# Mutational analysis of a nanobody designed against an acylphosphatase

The target was an acylphosphatase from Pirellulaceae.

Target sequence: MSAPTTAKQYEVYYSGRVQGVGFRANARHISRRYVVTGFVRNLPDGRVHLLAEGEKEHVEQFLADIADSMAGNITAAHQSTAPASGKYVAFSIA

Starting nanobody, numbered sequentially along the chain: QVQLQESGGGLVQAGGSLRLSCAASGRTENTYMMGWFRQAPGKEREFVAAILLSDGSTNYADSVKGRFTISRDNAKNTVYLQMNSLKPEDTAVYYCAAVADGEDGNDDVYWGQGTQVTVSS

Folding the sequences together gives this model.
Amino acid sequence: MSAPTTAKQYEVYYSGRVQGVGFRANARHISRRYVVTGFVRNLPDGRVHLLAEGEKEHVEQFLADIADSMAGNITAAHQSTAPASGKYVAFSIA
Amino acid sequence: QVQLQESGGGLVQAGGSLRLSCAASGRTENTYMMGWFRQAPGKEREFVAAILLSDGSTNYADSVKGRFTISRDNAKNTVYLQMNSLKPEDTAVYYCAAVADGEDGNDDVYWGQGTQVTVSS
């Protein structure tokens, strides 16, 4: 009865021991369980930058799975949302 | 490589329906997601719908929710886009896309040649 969910873009910056620990490969692996597109990449400042688009609930579960799997490595995550751009075809390591 | 062949496009009056098909062939064993994009004249290509081949989960652009349904036939490596309540704004070339796991963790993306959908008022 509720209105259909809106496709969303989630952008997350992860801090902690997140580079060189398989973070990007893990995120890509997890993405295969969801209809999500976007990217995950290392930043020069040591953070991991992730952008994901899809149905709100799918993207939120995708991000929750990443948080669960990397909980020992993440010290901070800064998240923002926007309407989905619709320009990504896959979820890939950038 | 994966080859994609779209079909089912055409001319239809506003309010009408069309069903697009996309048949995948070739080396399809690593394909995990398929979907539809569209491009109207003078516009950038935009996402329409996608389906995850493992469990059938779907995602739709807001502009088509409630009107379009993506589905698949696992046995035939074919996905469909059922388009109902068509509007002139849906006029575009519709492209099928397939995403496969590539080597070294890269994704391979394959595109069909496109099928024209024209919705007259």

All structures and outcomes were computed rather than measured, so every effect on binding should be read as a prediction.

## 1. Y to M at position 32

Mutating Y to M at position 32, in the binder's CDR1, was predicted to be severely damaging. Y32 had rested against target R32 and hydrogen bonded to it, whereas the mutant could not be placed reliably on the target. A flexible methionine probably could not reproduce the particular fit of the tyrosine ring. The starting design remained the running best.

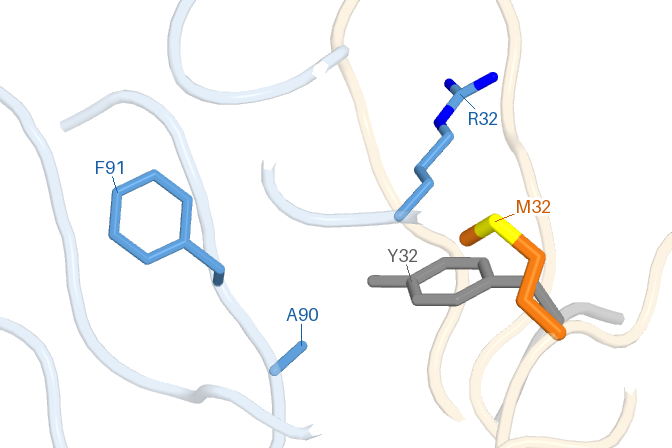
Y to M at binder position 32, with the old side chain in gray, the new one in orange and target R32, A90 and F91 in blue. Throughout, dashed lines are the polar contacts of just the one model drawn; the text follows the consensus of the predictions, so the two can differ.

## 2. L to I at position 52 and G to W at position 105

The mutant combining L to I at position 52 with G to W at position 105 ranked far worse than the running best and was dropped. Binder L52, in CDR2, had packed against target R33 and Y34, while the backbone of G105, in CDR3, had hydrogen bonded to target R28. No dependable complex emerged, and this mutant alone could not separate the effect of altered branching from that of added bulk.

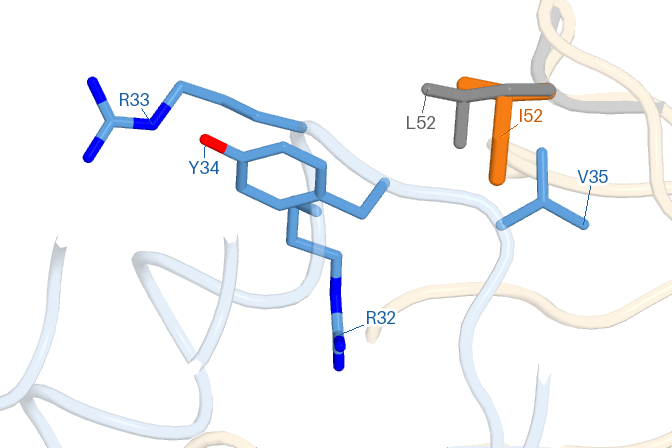
L to I at binder position 52, overlaid on the earlier design's pose beside target R32, R33, Y34 and V35.

## 3. T to S at position 58

T to S at position 58 was predicted to be tolerated, ranking about level with the running best. This CDR2 threonine only grazed target V35, E55 and H58, and serine still brushed V35 and H58. The lost methyl group apparently contributed little at the edge of the interface. The mutation was not carried forward.

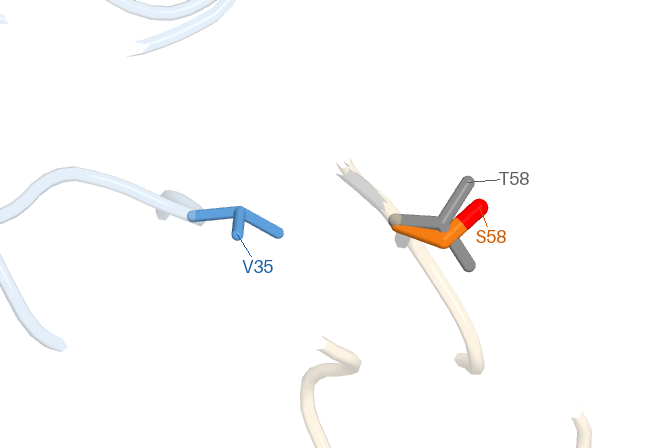
T to S at binder position 58, near target V35.

## 4. Y to L at position 32 and S to I at position 57

Together, Y to L at position 32 and S to I at position 57 were predicted to be very harmful, and neither was kept. Binder Y32 had engaged target R32, whereas S57 in CDR2 had made only marginal contact with target V35. The mutant's binding mode was unresolved. Losing the tyrosine may have been enough, as in mutant 1, although an effect of the larger residue at 57 could not be excluded.

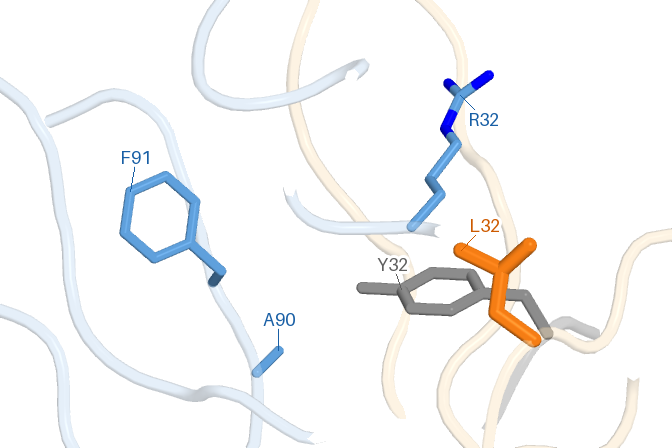
Y to L at binder position 32, with target R32, A90 and F91.

## 5. T to R at position 58

With T to R at position 58, the design ranked about the same, and the running best was unchanged. Like serine, arginine stayed in light contact with target V35 and H58, and it formed no salt bridge with nearby target E55. Tolerance of both a small polar residue and a long charged one suggested that this side chain lay largely outside the interface.

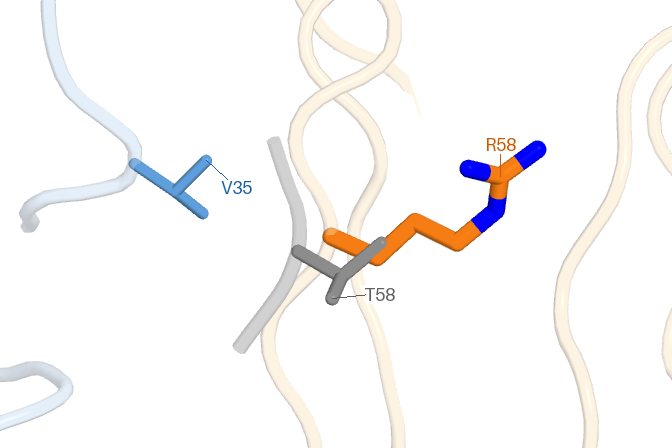
T to R at binder position 58, beside target V35.

## 6. V to I at position 99

V to I at position 99, in CDR3, ranked worse and was discarded. Isoleucine packed against target V89 and A90 just as valine had, but the contacts around target R32 shifted. That arginine lost its hydrogen bond with binder Y32 and its salt bridge with binder D107, and gained packing from binder D101. The extra carbon may have nudged the neighboring loops without reaching any new partner, though which change mattered was unclear.

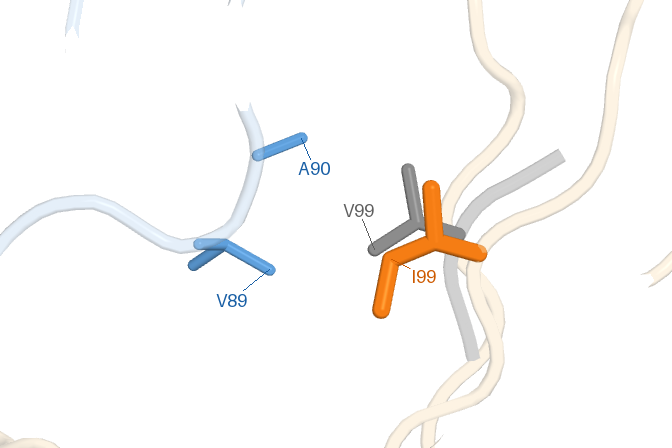
V to I at binder position 99, with target V89 and A90.

## 7. M to F at position 33 and V to H at position 109

Pairing M to F at position 33 with V to H at position 109 was predicted to be highly damaging, so both were set aside. Binder M33 had lain against target V35, and binder V109 against target V89. The mutant yielded no trustworthy bound structure. A rigid phenyl ring or a polar imidazole could each have disturbed these aliphatic contacts, but their effects were not separated.

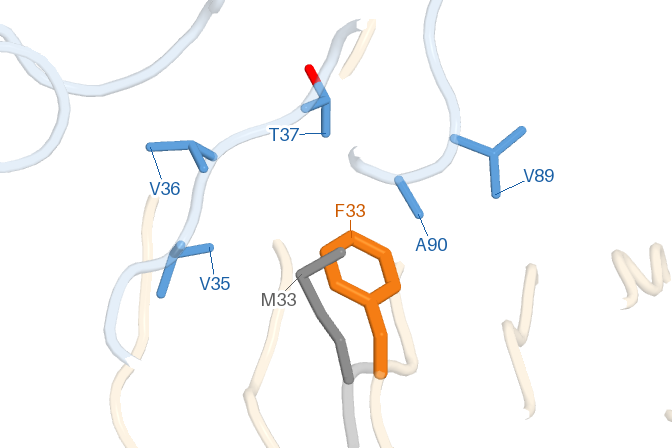
M to F at binder position 33, among target V35, V36, T37, V89 and A90.

## 8. L to I at position 52

On its own, L to I at position 52 ranked far worse, and leucine was retained. The original packing against target R33 and Y34 gave way to an uncertain placement of the whole binder. Because the two residues match in size and are similarly hydrophobic, the result pointed to shape: isoleucine branches closer to the backbone. This mutation was sufficient to account for mutant 2, leaving the effect of tryptophan at 105 unknown.

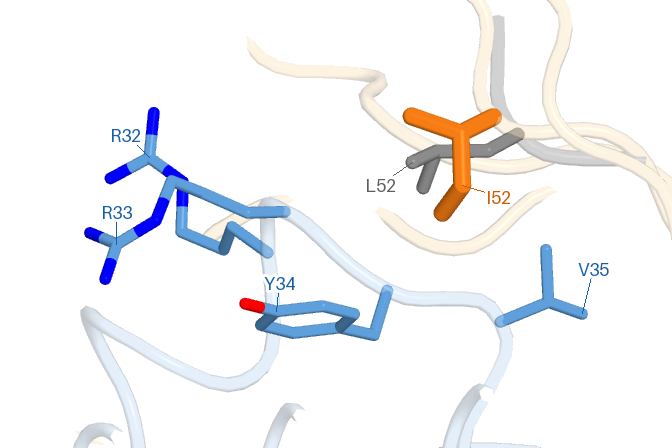
L to I at binder position 52, with target R32, R33, Y34 and V35.

## 9. T to K at position 58 and N to R at position 59

T to K at position 58 and N to R at position 59 were jointly predicted to be advantageous, and this mutant became the running best. Binder K58 merely skimmed target V35, E55 and H58, as threonine had. Binder N59 had packed against target V35 and G54 and hydrogen bonded to the backbone of E55. R59 extended that packing to target E53 and E55, hydrogen bonded instead to T37 and the E53 backbone, and formed a salt bridge with E53.

Arginine's length and positively charged tip appeared well suited to this acidic, polar patch. The contacts suggested R59 as the main contributor, but it was never tested alone.

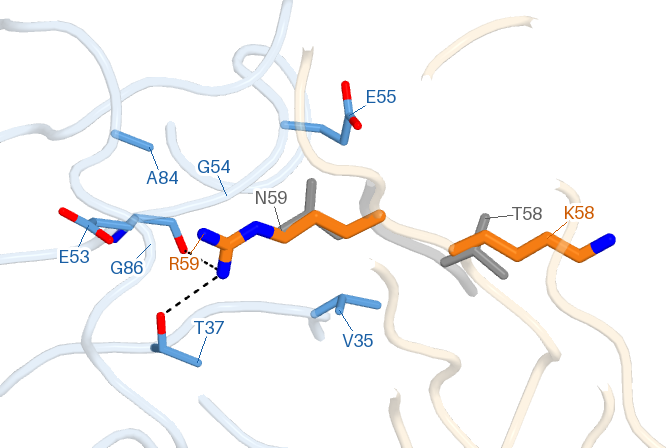
N to R at binder position 59 and T to K at position 58, with target residues including V35, T37, E53, G54 and E55.

## 10. Y to W at position 32 and V to I at position 109

Adding Y to W at position 32 and V to I at position 109 to the new running best was predicted to be strongly harmful, and both were rejected. Binder Y32 had contacted target R32 and binder V109 had contacted target V89, but the mutant's interface could not be modeled with confidence. Both mutations added bulk, and either could have caused crowding. Keeping an aromatic ring at 32 did not protect this combination.

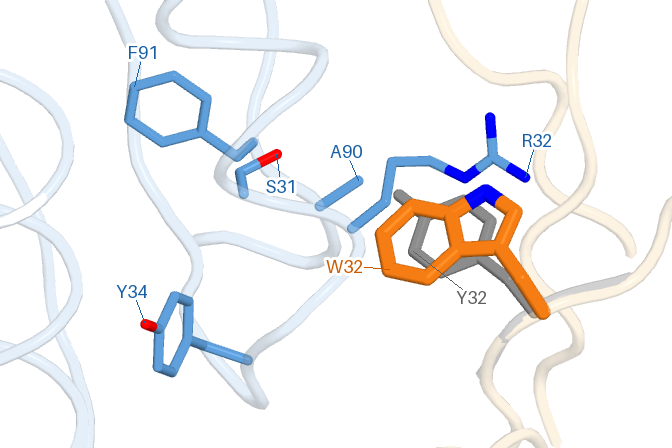
Y to W at binder position 32, near target S31, R32, Y34, A90 and F91.

## 11. Y to L at position 32 and M to L at position 33

The mutant carrying Y to L at position 32 and M to L at position 33 ranked far worse and was not pursued. These adjacent CDR1 residues had met target R32 and V35, respectively, and with leucines in their place no reliable orientation was found. Every mutant lacking Y32 had now fared very poorly, consistent with a preference for tyrosine, although only mutant 1 isolated that position.

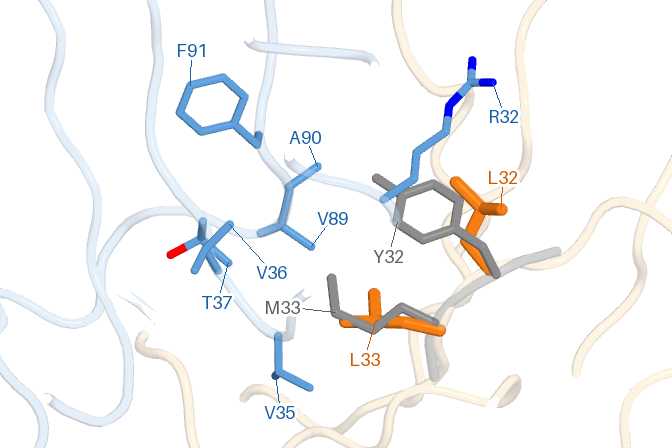
Y to L at binder position 32 and M to L at position 33, with target residues including R32, V35, V89 and A90.

## 12. L to Q at position 52

L to Q at position 52 was predicted to be severely damaging, leaving the running best as it was. Leucine had supplied a nonpolar surface against target R33 and Y34, while the glutamine mutant's contacts were too uncertain to interpret. Glutamine differs in both shape and polarity, and presumably could not fill the same space favorably.

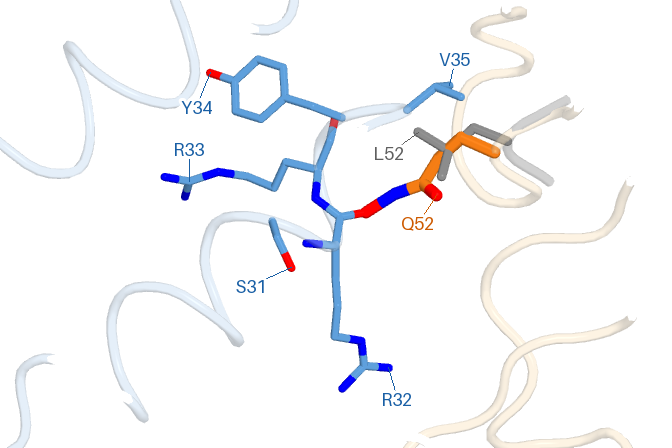
L to Q at binder position 52, beside target S31, R32, R33, Y34 and V35.

## 13. G to D at position 105 and N to Q at position 106

Combining G to D at position 105 with N to Q at position 106 gave a mutant that ranked better, and both mutations were carried forward. These CDR3 positions kept their backbone hydrogen bonds to target R28, and binder D105 added packing and a salt bridge with the same arginine. A carboxylate beside this basic helix residue offered a plausible explanation. Binder Q106 gained no contact, but its contribution could not be ruled out.

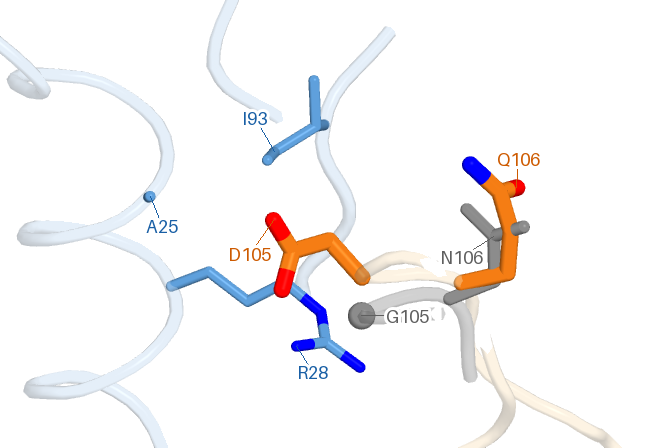
G to D at binder position 105 and N to Q at position 106, with target A25, R28 and I93.

## 14. V to Y at position 109

V to Y at position 109 was predicted to be harmful, so valine stayed. Tyrosine preserved the packing against target V89 and also reached A90. However, binder D107 lost its own contact with A90, along with a hydrogen bond to target S92 that it had made in the running best. The large ring seemed to gain surface at the expense of its CDR3 neighbor.

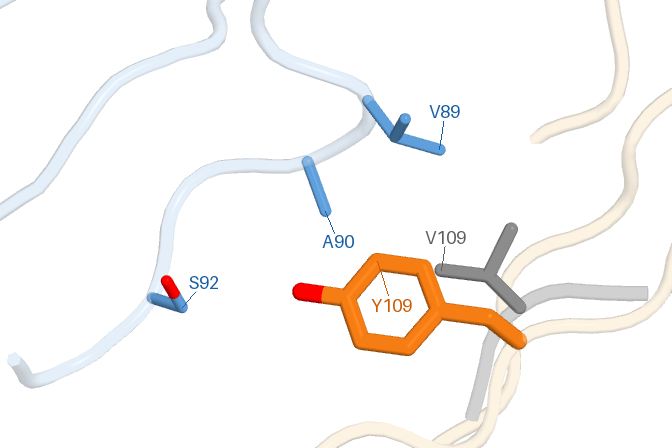
V to Y at binder position 109, with target V89, A90 and S92.

## 15. L to F at position 52

The mutant with L to F at position 52 ranked far worse and was discarded. No credible arrangement replaced the one in which leucine met target R33 and Y34. An isomer, a polar residue and a larger aromatic residue had all been poorly tolerated here, implying that the site depended on leucine's shape and that hydrophobicity alone was insufficient.

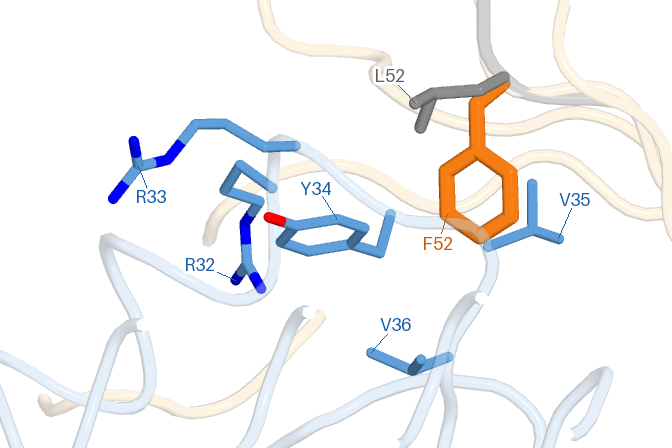
L to F at binder position 52, superimposed on the earlier design's pose with target R32, R33, Y34, V35 and V36.

## 16. D to H at position 101

D to H at position 101, in CDR3, was predicted to be very damaging and was not adopted. Aspartate had formed salt bridges with target R28 and R32, whereas histidine only hydrogen bonded to and packed against R32. Binder Y32 and D107 also lost their hydrogen bonds to target R32 and S92, respectively, and binder D105 stopped packing against R28. A largely neutral side chain probably could not replace a negative charge shared between the arginines.

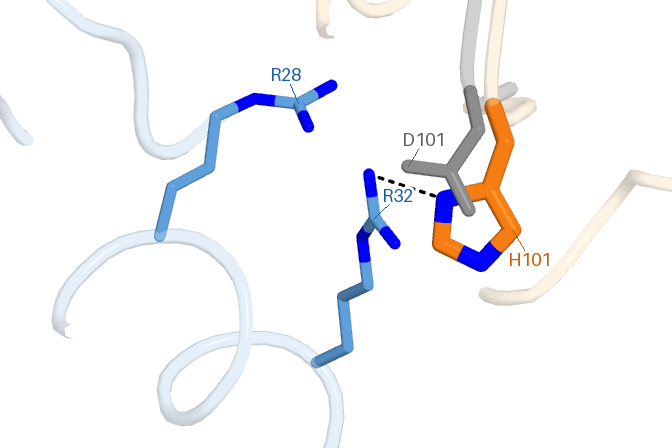
D to H at binder position 101, with target R28 and R32.

## 17. D to T at position 107

D to T at position 107 was predicted to be very helpful, and the mutant became the running best. Aspartate had formed salt bridges with target R28 and R32, packed against A90 and hydrogen bonded to S92. Threonine instead hydrogen bonded to target R28 and the F91 backbone, and packed against S92.

Elsewhere, binder F37 gained packing against target Y88, as did binder D101 against target R32. Binder Y32 lost its hydrogen bond to R32, and binder V99 and D105 lost packing against target V89 and R28, respectively. With D101 and D105 already supplying negative charge, a neutral residue that bonded to the target strand may have been worth more than another carboxylate. The contacts did not fully explain the size of the gain.

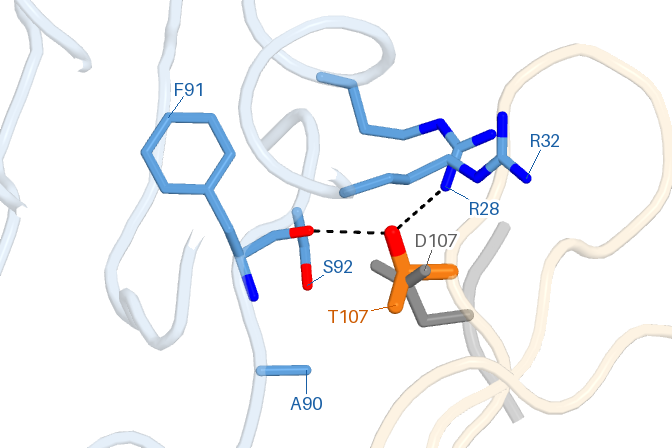
D to T at binder position 107, with target R28, R32, A90, F91 and S92.

## Final design

Mutant 17 was the best design overall and ranked far better than the start, with a confidently modeled interface. It carried T to K at position 58, N to R at position 59, G to D at position 105, N to Q at position 106 and D to T at position 107.

Final sequence: QVQLQESGGGLVQAGGSLRLSCAASGRTENTYMMGWFRQAPGKEREFVAAILLSDGSKRYADSVKGRFTISRDNAKNTVYLQMNSLKPEDTAVYYCAAVADGEDDQTDVYWGQGTQVTVSS

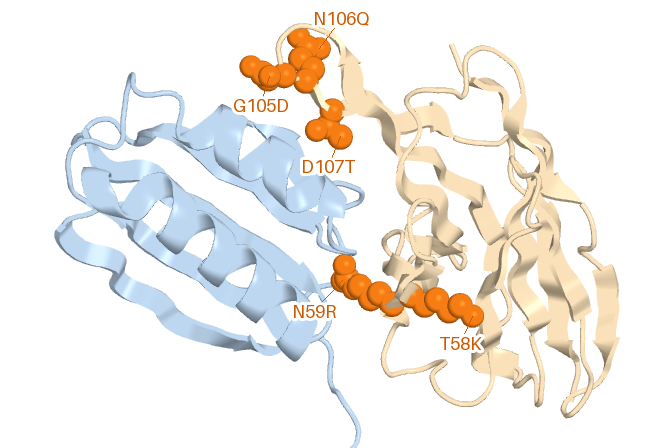
The whole final complex, with the target in pale blue, the binder in pale orange and side chains that differ from the start as orange spheres.

## What the target wanted from a binder

Along the target helix bearing R28, R32 and R33, the predictions favored tyrosine at binder position 32, leucine at 52 and a negative charge at 101. The fit of Y32 probably mattered more than its hydrogen bond, which the final design lacked. At 107, neutral threonine reaching the target's F91 backbone was preferred to aspartate.

The predictions also favored a long, basic residue at binder position 59 facing target T37 and E53, and an acidic one at 105 beside target R28. Each was tested only with its neighbor, K58 or Q106, and neither kept its salt bridge in the final model. Position 58 itself was permissive.

Near target V89 and A90, compact valines were preferred at binder positions 99 and 109. Binder M33 covered target V35 but was never varied alone. Framework residues F37, F47 and W111 packed against the target loop from G86 to V89, while D62 and K65 made polar contacts with the target's N-terminal segment and E55. No alternatives to these framework residues were tested.

The predictions argued against replacing binder Y32, reshaping L52, neutralizing D101 or enlarging V99 or V109, even where a mutation looked conservative or added a local contact.